Scientist: This site on the DUF6916 domain-containing protein from Skermanella stibiiresistens mixes greasy isoleucines and valines with positively charged side chains and polar glutamines. How does a nanobody cover the hydrophobic parts while satisfying the polar groups between them?

The target sequence is: MGVMMICEVVEIDYFQKQIGNIFMAQIGMEQVELRLIRIKEEVRGPRSTRTPFTLTFANPRDDERLERGRYDLVSEEGRKFQEVNLAPQAVRGQIQTYVAFFR

The starting nanobody is: QVQLQESGGGLVQPGGSLRLSCAASGRIFDVLRMSWFRQAPGKEREFVAVAFVEANVTFYADSVQGRFTVSRDDAKNTVYLQMNSLKPEDTAVYYCAIPVEGPGGVLYEYWGQGTQVTVSA

Predicted structure:
Amino acid sequence: MGVMMICEVVEIDYFQKQIGNIFMAQIGMEQVELRLIRIKEEVRGPRSTRTPFTLTFANPRDDERLERGRYDLVSEEGRKFQEVNLAPQAVRGQIQTYVAFFR
Amino acid sequence: QVQLQESGGGLVQPGGSLRLSCAASGRIFDVLRMSWFRQAPGKEREFVAVAFVEANVTFYADSVQGRFTVSRDDAKNTVYLQMNSLKPEDTAVYYCAIPVEGPGGVLYEYWGQGTQVTVSA
Repeated sequence: MGVMMICEVVEIDYFQKQIGNIFMAQIGMEQVELRLIRIKEEVRGPRSTRTPFTLTFANPRDDERLERGRYDLVSEEGRKFQEVNLAPQAVRGQIQTYVAFFR
Repeated sequence: QVQLQESGGGLVQPGGSLRLSCAASGRIFDVLRMSWFRQAPGKEREFVAVAFVEANVTFYADSVQGRFTVSRDDAKNTVYLQMNSLKPEDTAVYYCAIPVEGPGGVLYEYWGQGTQVTVSA
């Protein structure tokens, strides 16, 4: 059952299909638009059961900057990802990016 | 060491067009994005446009949306800014920037020297 597998499993393949697409981060009563701009496979540790990966999101709006924290994300297809850790990258430009690490 | 060199600036009448180039040289690994900023006299430097490499995604400042187009040539590590329908308000020094990963995975922006764009009647 493909639908059940999609809803229950967070796999890099899903996000690879979403490169360039929008995810909405829930911020209280508001939503912040995040564009998925990069997926990077990380080096698998000797005890890891799967390859970890990092997602990078971008939002160029100064008035929508997110602090480090956990956020619920919703993809364009309506798929929900709960409690995603988003960490702003330390950037001295105006374009803010955020990384999310998946084990 | 990364070096950025902008070119293509000049004097142009309102309504005209210019194309800026920014060539990156040196060792560049996994460039995340290539950006354009501008600074008019007495004003803070402001964002103009960005091209994200992997996603082929671009963002523009509201003030230039629909008039400016950013593009890139990955083989030459070069980003371009096509500026159409230029207005006197676009007069500024234009800078390109790319992030470089430093210690601890922190991203730092490397900046070019800038190229002057002057739009006057």

Colleague: Every structure and binding effect we discuss is computed, not measured. Numbering is sequential along each chain, with no antibody scheme. Each variant is compared with the parent, meaning the best design so far.

Scientist: What does A55->S/L107->V do to the binder?

Colleague: A55 in CDR2 rests on target I37, and L107 in CDR3 lies against target Q89 and V91. The variant ranks far worse and has no reliable bound pose. Added polarity at one hydrophobic contact or shorter reach at the other could be responsible. The starting design remains the parent.

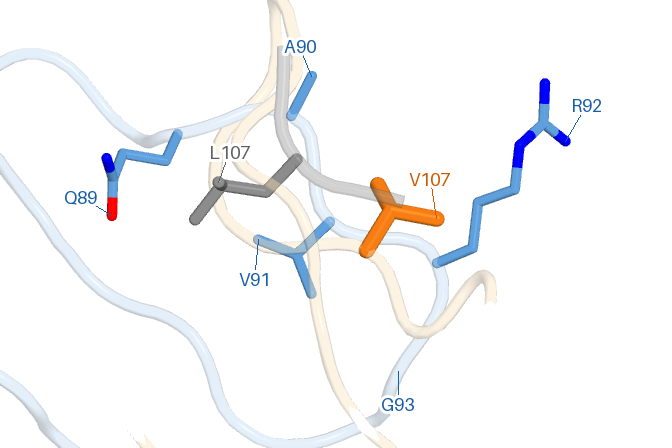
Binder L107->V overlaid on the parent's pose near target Q89 and V91, with the old side chain gray, the new one orange and target residues blue. These views use one predicted model apiece and draw its polar contacts as dashes; the text counts only contacts that most of the models share.

Scientist: How about V50->F/A55->F?

Colleague: Both are in CDR2, where V50 only grazes target I95 and A55 meets target I37. The pair is predicted to diminish binding sharply. No trustworthy pose emerges, so I can only infer that there is too little room for one or both rings.

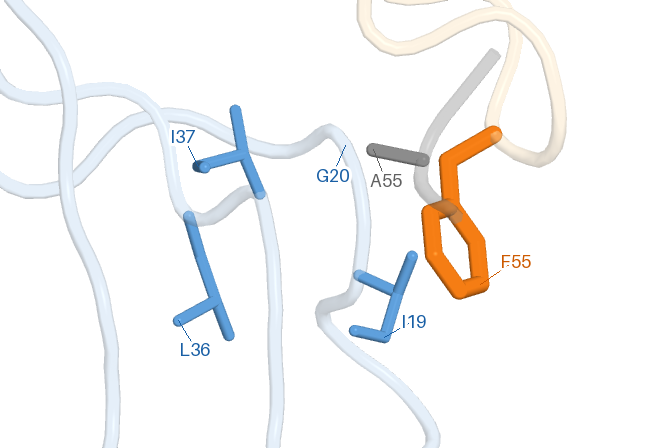
Binder A55->F overlaid on the parent's pose beside target I19, G20 and I37.

Scientist: And A55->P alone?

Colleague: This replaces the same alanine against target I37, and it is predicted to be strongly deleterious. The binder cannot be placed with confidence. Proline restricts the backbone and removes its amide hydrogen, which may distort the CDR2 turn.

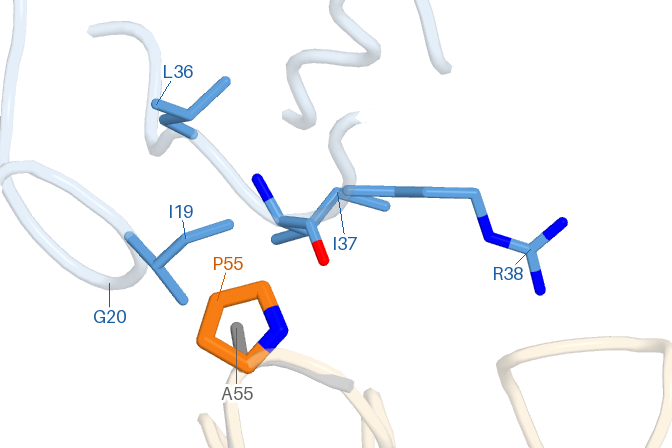
Binder A55->P superimposed on the parent's pose near target I19, I37 and R38.

Scientist: What happens with D30->N in CDR1?

Colleague: Binder D30 makes a backbone hydrogen bond to target R38. The mutation is predicted to destabilize the complex greatly, leaving no dependable pose. Asparagine is similar in size and could keep a backbone bond, so the likely loss is the negative charge near that arginine.

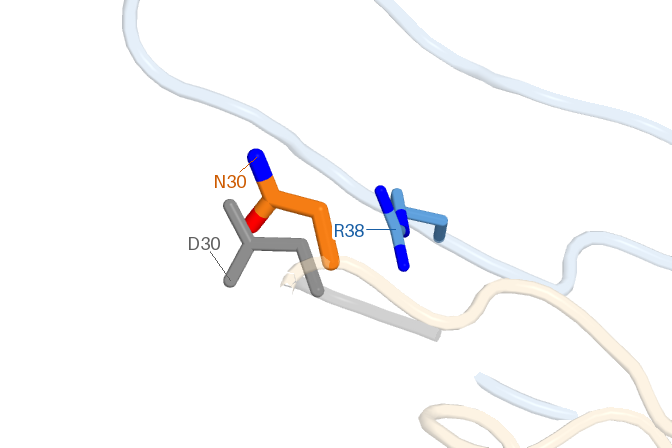
Binder D30->N overlaid on the parent's pose beside target R38.

Scientist: What about D30->E/L32->R?

Colleague: Alongside D30's bond to target R38, L32 in CDR1 leans on target I37 and R38. This variant ranks far worse, and its placement is uncertain. The new arginine may repel target R38, although the longer acid at binder position 30 could also fit poorly.

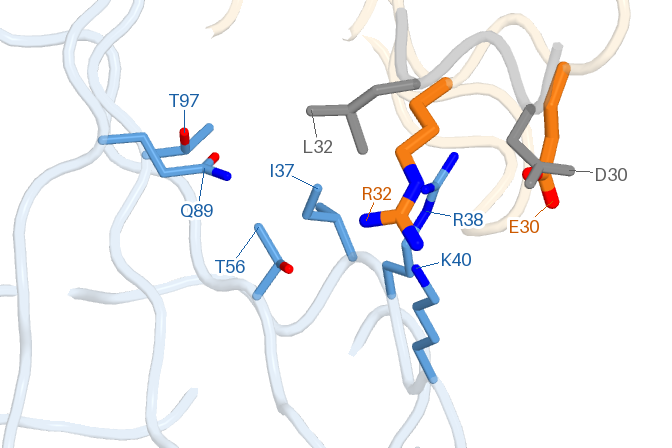
Binder D30->E/L32->R superimposed on the parent's pose near target I37, R38 and K40.

Scientist: How does F52->L/F59->I fare?

Colleague: In CDR2, F52 covers target I37, A58, I95 and T97, while F59 touches target P60. Predicted binding is greatly diminished, with no convincing pose. Both replacements are hydrophobic, which suggests that size or shape matters at one or both positions.

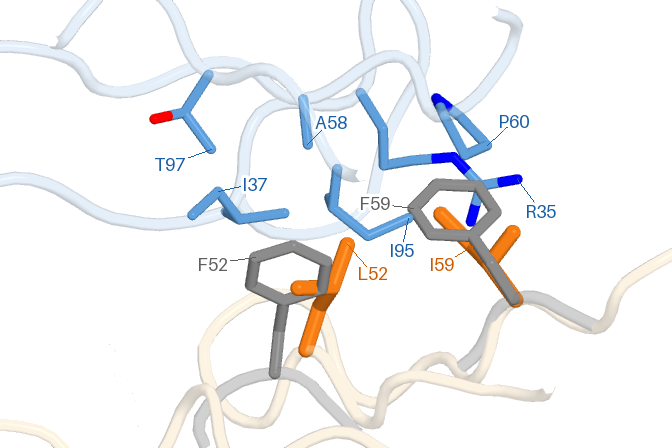
Binder F52->L/F59->I overlaid on the parent's pose near target I37, A58, P60 and I95.

Scientist: What comes of V106->T/E109->N in CDR3?

Colleague: V106 has no lasting contact with the target, and E109 lies against target V91. The modelled interface improves, and this variant becomes the parent. Binder T106 now touches target A90 and V91. Binder N109 rests against target Q94 and hydrogen bonds to it and to the backbone of target G93. An amide can donate hydrogen bonds where a carboxylate cannot, which may suit this loop, but neither mutation can take sole credit.

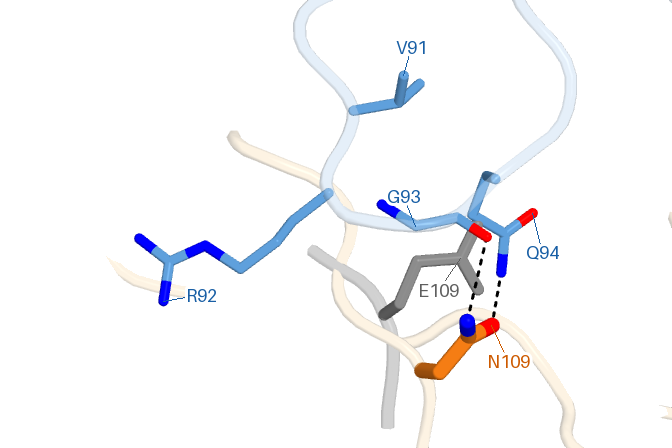
Binder E109->N beside target V91, G93 and Q94.

Scientist: On that parent, what does E54->R/F59->L do?

Colleague: In CDR2, E54 lies along target R38, and F59 contacts target A58 and P60. The pair is predicted to be highly deleterious, and no reliable pose remains. Reversing a charge beside the target's arginine is a plausible cause, though losing the ring may contribute.

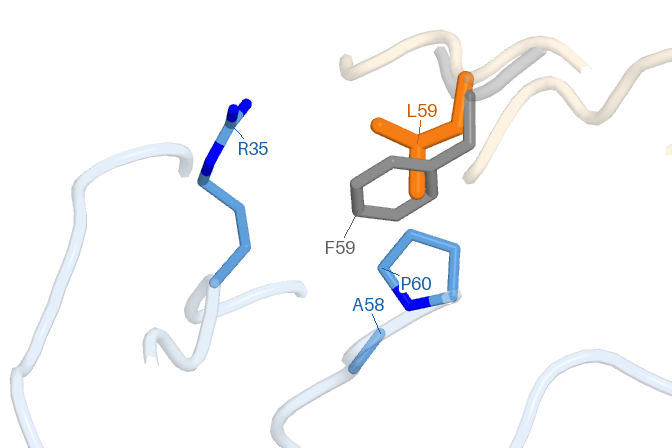
Binder F59->L overlaid on the parent's pose near target R35, A58 and P60.

Scientist: And R33->G/G105->F?

Colleague: R33 in CDR1 hydrogen bonds to target Q94 and the backbone of target I95, while G105 in CDR3 just brushes target A90. The combination is predicted to boost binding, and both mutations are carried forward. Binder G33 makes no persistent contact, but F105 settles against target T54 and V99 and forms a backbone hydrogen bond to target Q89.

Elsewhere, binder E101 gains a salt bridge with target R38 and a hydrogen bond to target Q89. Binder E54 reaches target I19, while N109 loses its bond to target Q94. The ring probably buries extra surface, and removing the arginine may let CDR3 rearrange, but their contributions cannot be separated.

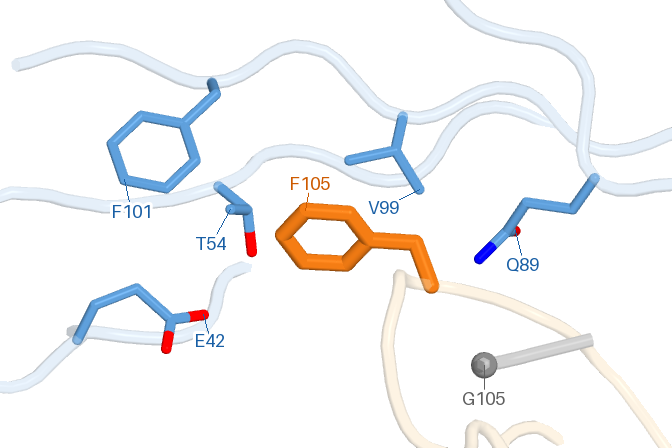
Binder G105->F near target T54, Q89 and V99, with the old binder overlaid on the new pose.

Scientist: What about F59->A/L107->V?

Colleague: Binder F59 now spans target R35, A58, P60 and I95, and L107 touches target Q89 and V91. The pair is predicted to be neutral, so the parent stays. Binder A59 keeps only target P60, and V57 loses target I37. Binder V107 contacts target Q89 and A90, with a backbone-to-backbone hydrogen bond to Q89, perhaps offsetting those losses. This casts suspicion on the serine in A55->S/L107->V, although that variant has a different parent.

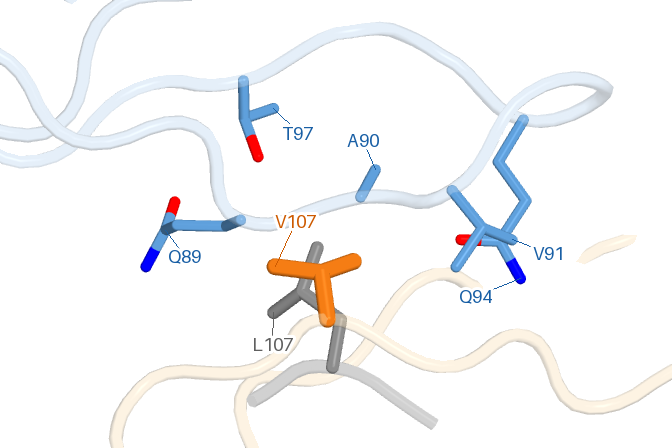
Binder L107->V beside target Q89, A90 and V91.

Scientist: How does V57->G/L107->E compare?

Colleague: V57 in CDR2 sits against target G20, R35 and I37, and L107 against target Q89 and V91. The variant ranks far worse, without a credible pose. Glycine removes a hydrophobic side chain and glutamate puts charge beside the target's valine, so either could be costly.

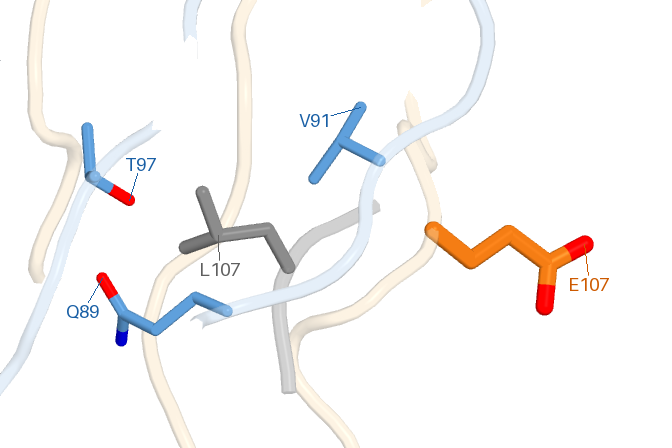
Binder L107->E superimposed on the parent's pose near target Q89, V91 and T97.

Scientist: What does A55->L do by itself?

Colleague: Binder A55 still rests on target I37. With leucine, the modelled interface deteriorates severely. L55 touches target I19 instead, binder E54 meets target I37 but loses its hydrogen bond to the target's I39 backbone, and binder V57 loses target G20. The extra bulk seems to displace the loop. Taken with the serine, phenylalanine and proline variants, this suggests a need for a small, nonpolar residue with an ordinary backbone.

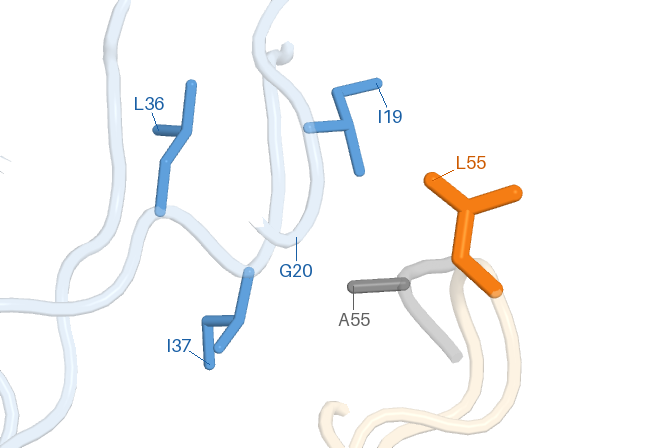
Binder A55->L beside target I19, G20 and I37.

Scientist: And L32->D/E54->Y?

Colleague: Both binder residues touch target R38, and E54 also contacts target I19 and bonds to the target's I39 backbone. The variant ranks about level with the parent and is not kept. Binder D32 forms a salt bridge with target R38, while Y54 retains only the R38 contact. Binder L107 and N109 gain hydrogen bonds to the backbone of target A90 and R92, respectively. However, binder E101 loses its links to target R38 and Q89, and F105 loses target T54. One salt bridge replaces another, and the gains and losses appear to cancel.

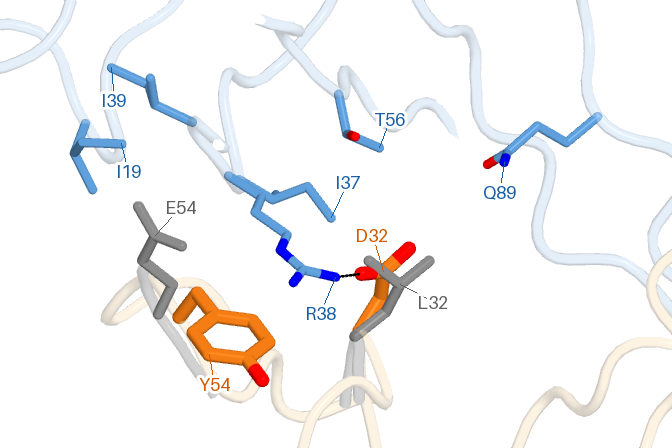
Binder L32->D/E54->Y near target I19, R38 and I39.

Scientist: What is the effect of F52->Y?

Colleague: Binder F52 lies on target I37 and A58 in this parent. Tyrosine is predicted to be beneficial, making this variant the parent. The ring keeps both contacts, while binder N109 regains its hydrogen bond to target Q94 and E54 loses target I19. No partner for the added hydroxyl is evident, so the contacts do not clearly explain the gain.

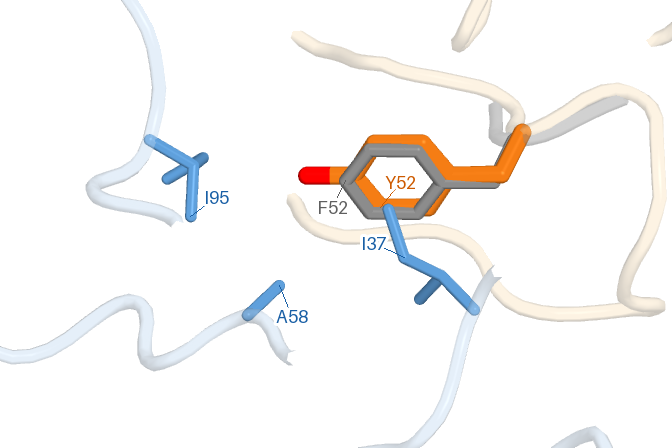
Binder F52->Y beside target I37, A58 and I95.

Scientist: And the same substitution further along, F59->Y?

Colleague: Binder F59 contacts target P60 and I95. Predicted binding is essentially unchanged, and the parent keeps phenylalanine. Y59 preserves both contacts and hydrogen bonds to target R35, but binder E101 comes near the like-charged target E42, and V57 loses target G20. Those changes may offset the new bond.

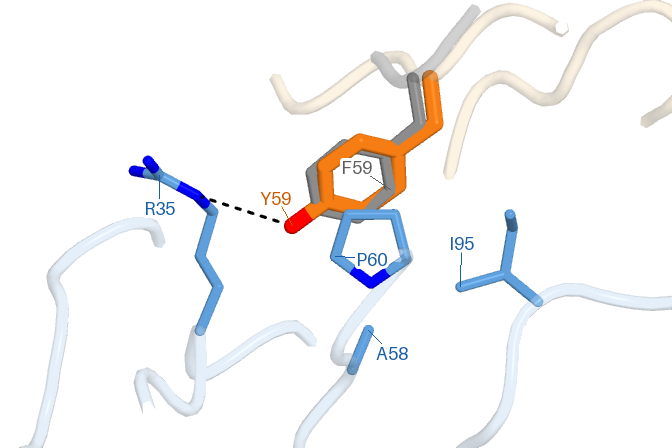
Binder F59->Y beside target R35, P60 and I95.

Scientist: What about M34->V/L107->A?

Colleague: M34 in CDR1 makes no consistent target contact, while L107 rests on target Q89 and V91. This variant ranks worse and is set aside. Neither new residue holds a contact with the target. Binder D30 loses the parent's salt bridges to target R38 and K40, and V57 loses target I37, though E54 regains target I19. Alanine is probably too short to reach the target loop, but valine at binder position 34 might also shift CDR1.

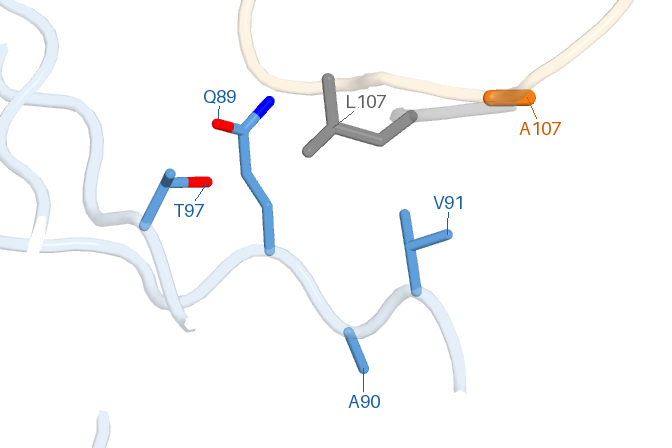
Binder L107->A near target Q89, A90 and V91.

Scientist: Which design ranks best overall?

Colleague: The one carrying R33->G/F52->Y/G105->F/V106->T/E109->N. It ranks far better than the start, and its interface is predicted with confidence.

Its sequence is: QVQLQESGGGLVQPGGSLRLSCAASGRIFDVLGMSWFRQAPGKEREFVAVAYVEANVTFYADSVQGRFTVSRDDAKNTVYLQMNSLKPEDTAVYYCAIPVEGPGFTLYNYWGQGTQVTVSA

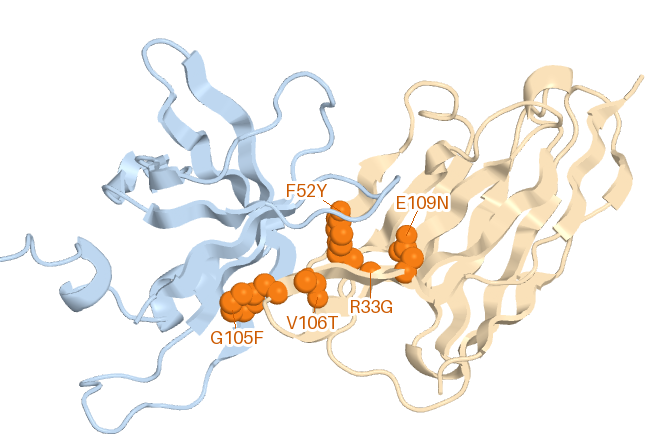
The whole final complex, with the target pale blue, the binder pale orange and side chains that differ from the start as orange spheres.

Scientist: So what does this target want from a binder?

Colleague: The predictions favor acidic side chains around target R38 and K40, supplied by binder D30, E54 and E101. Around target I37, they favor a close hydrophobic fit from a small A55, a nonpolar V57 and an aromatic residue at binder position 52, preferably tyrosine.

In CDR3, they favor a ring at 105 over target T54 and V99, an aliphatic side chain at 107 beside target Q89, and an amide at 109 for target Q94. The support for F105 comes only together with G33, and that for N109 with T106. Binder framework residues F37 and F47 cover target G93 through I95, though no variant tests them. Binder position 59 seems more tolerant, accepting tyrosine or, alongside V107, alanine.

The predictions argue against bulk or proline at binder position 55 and against neutralizing D30. Less directly, since the evidence comes from paired mutations, they also discourage placing arginine near target R38, stripping the side chain from binder position 57, or making 107 charged or very small.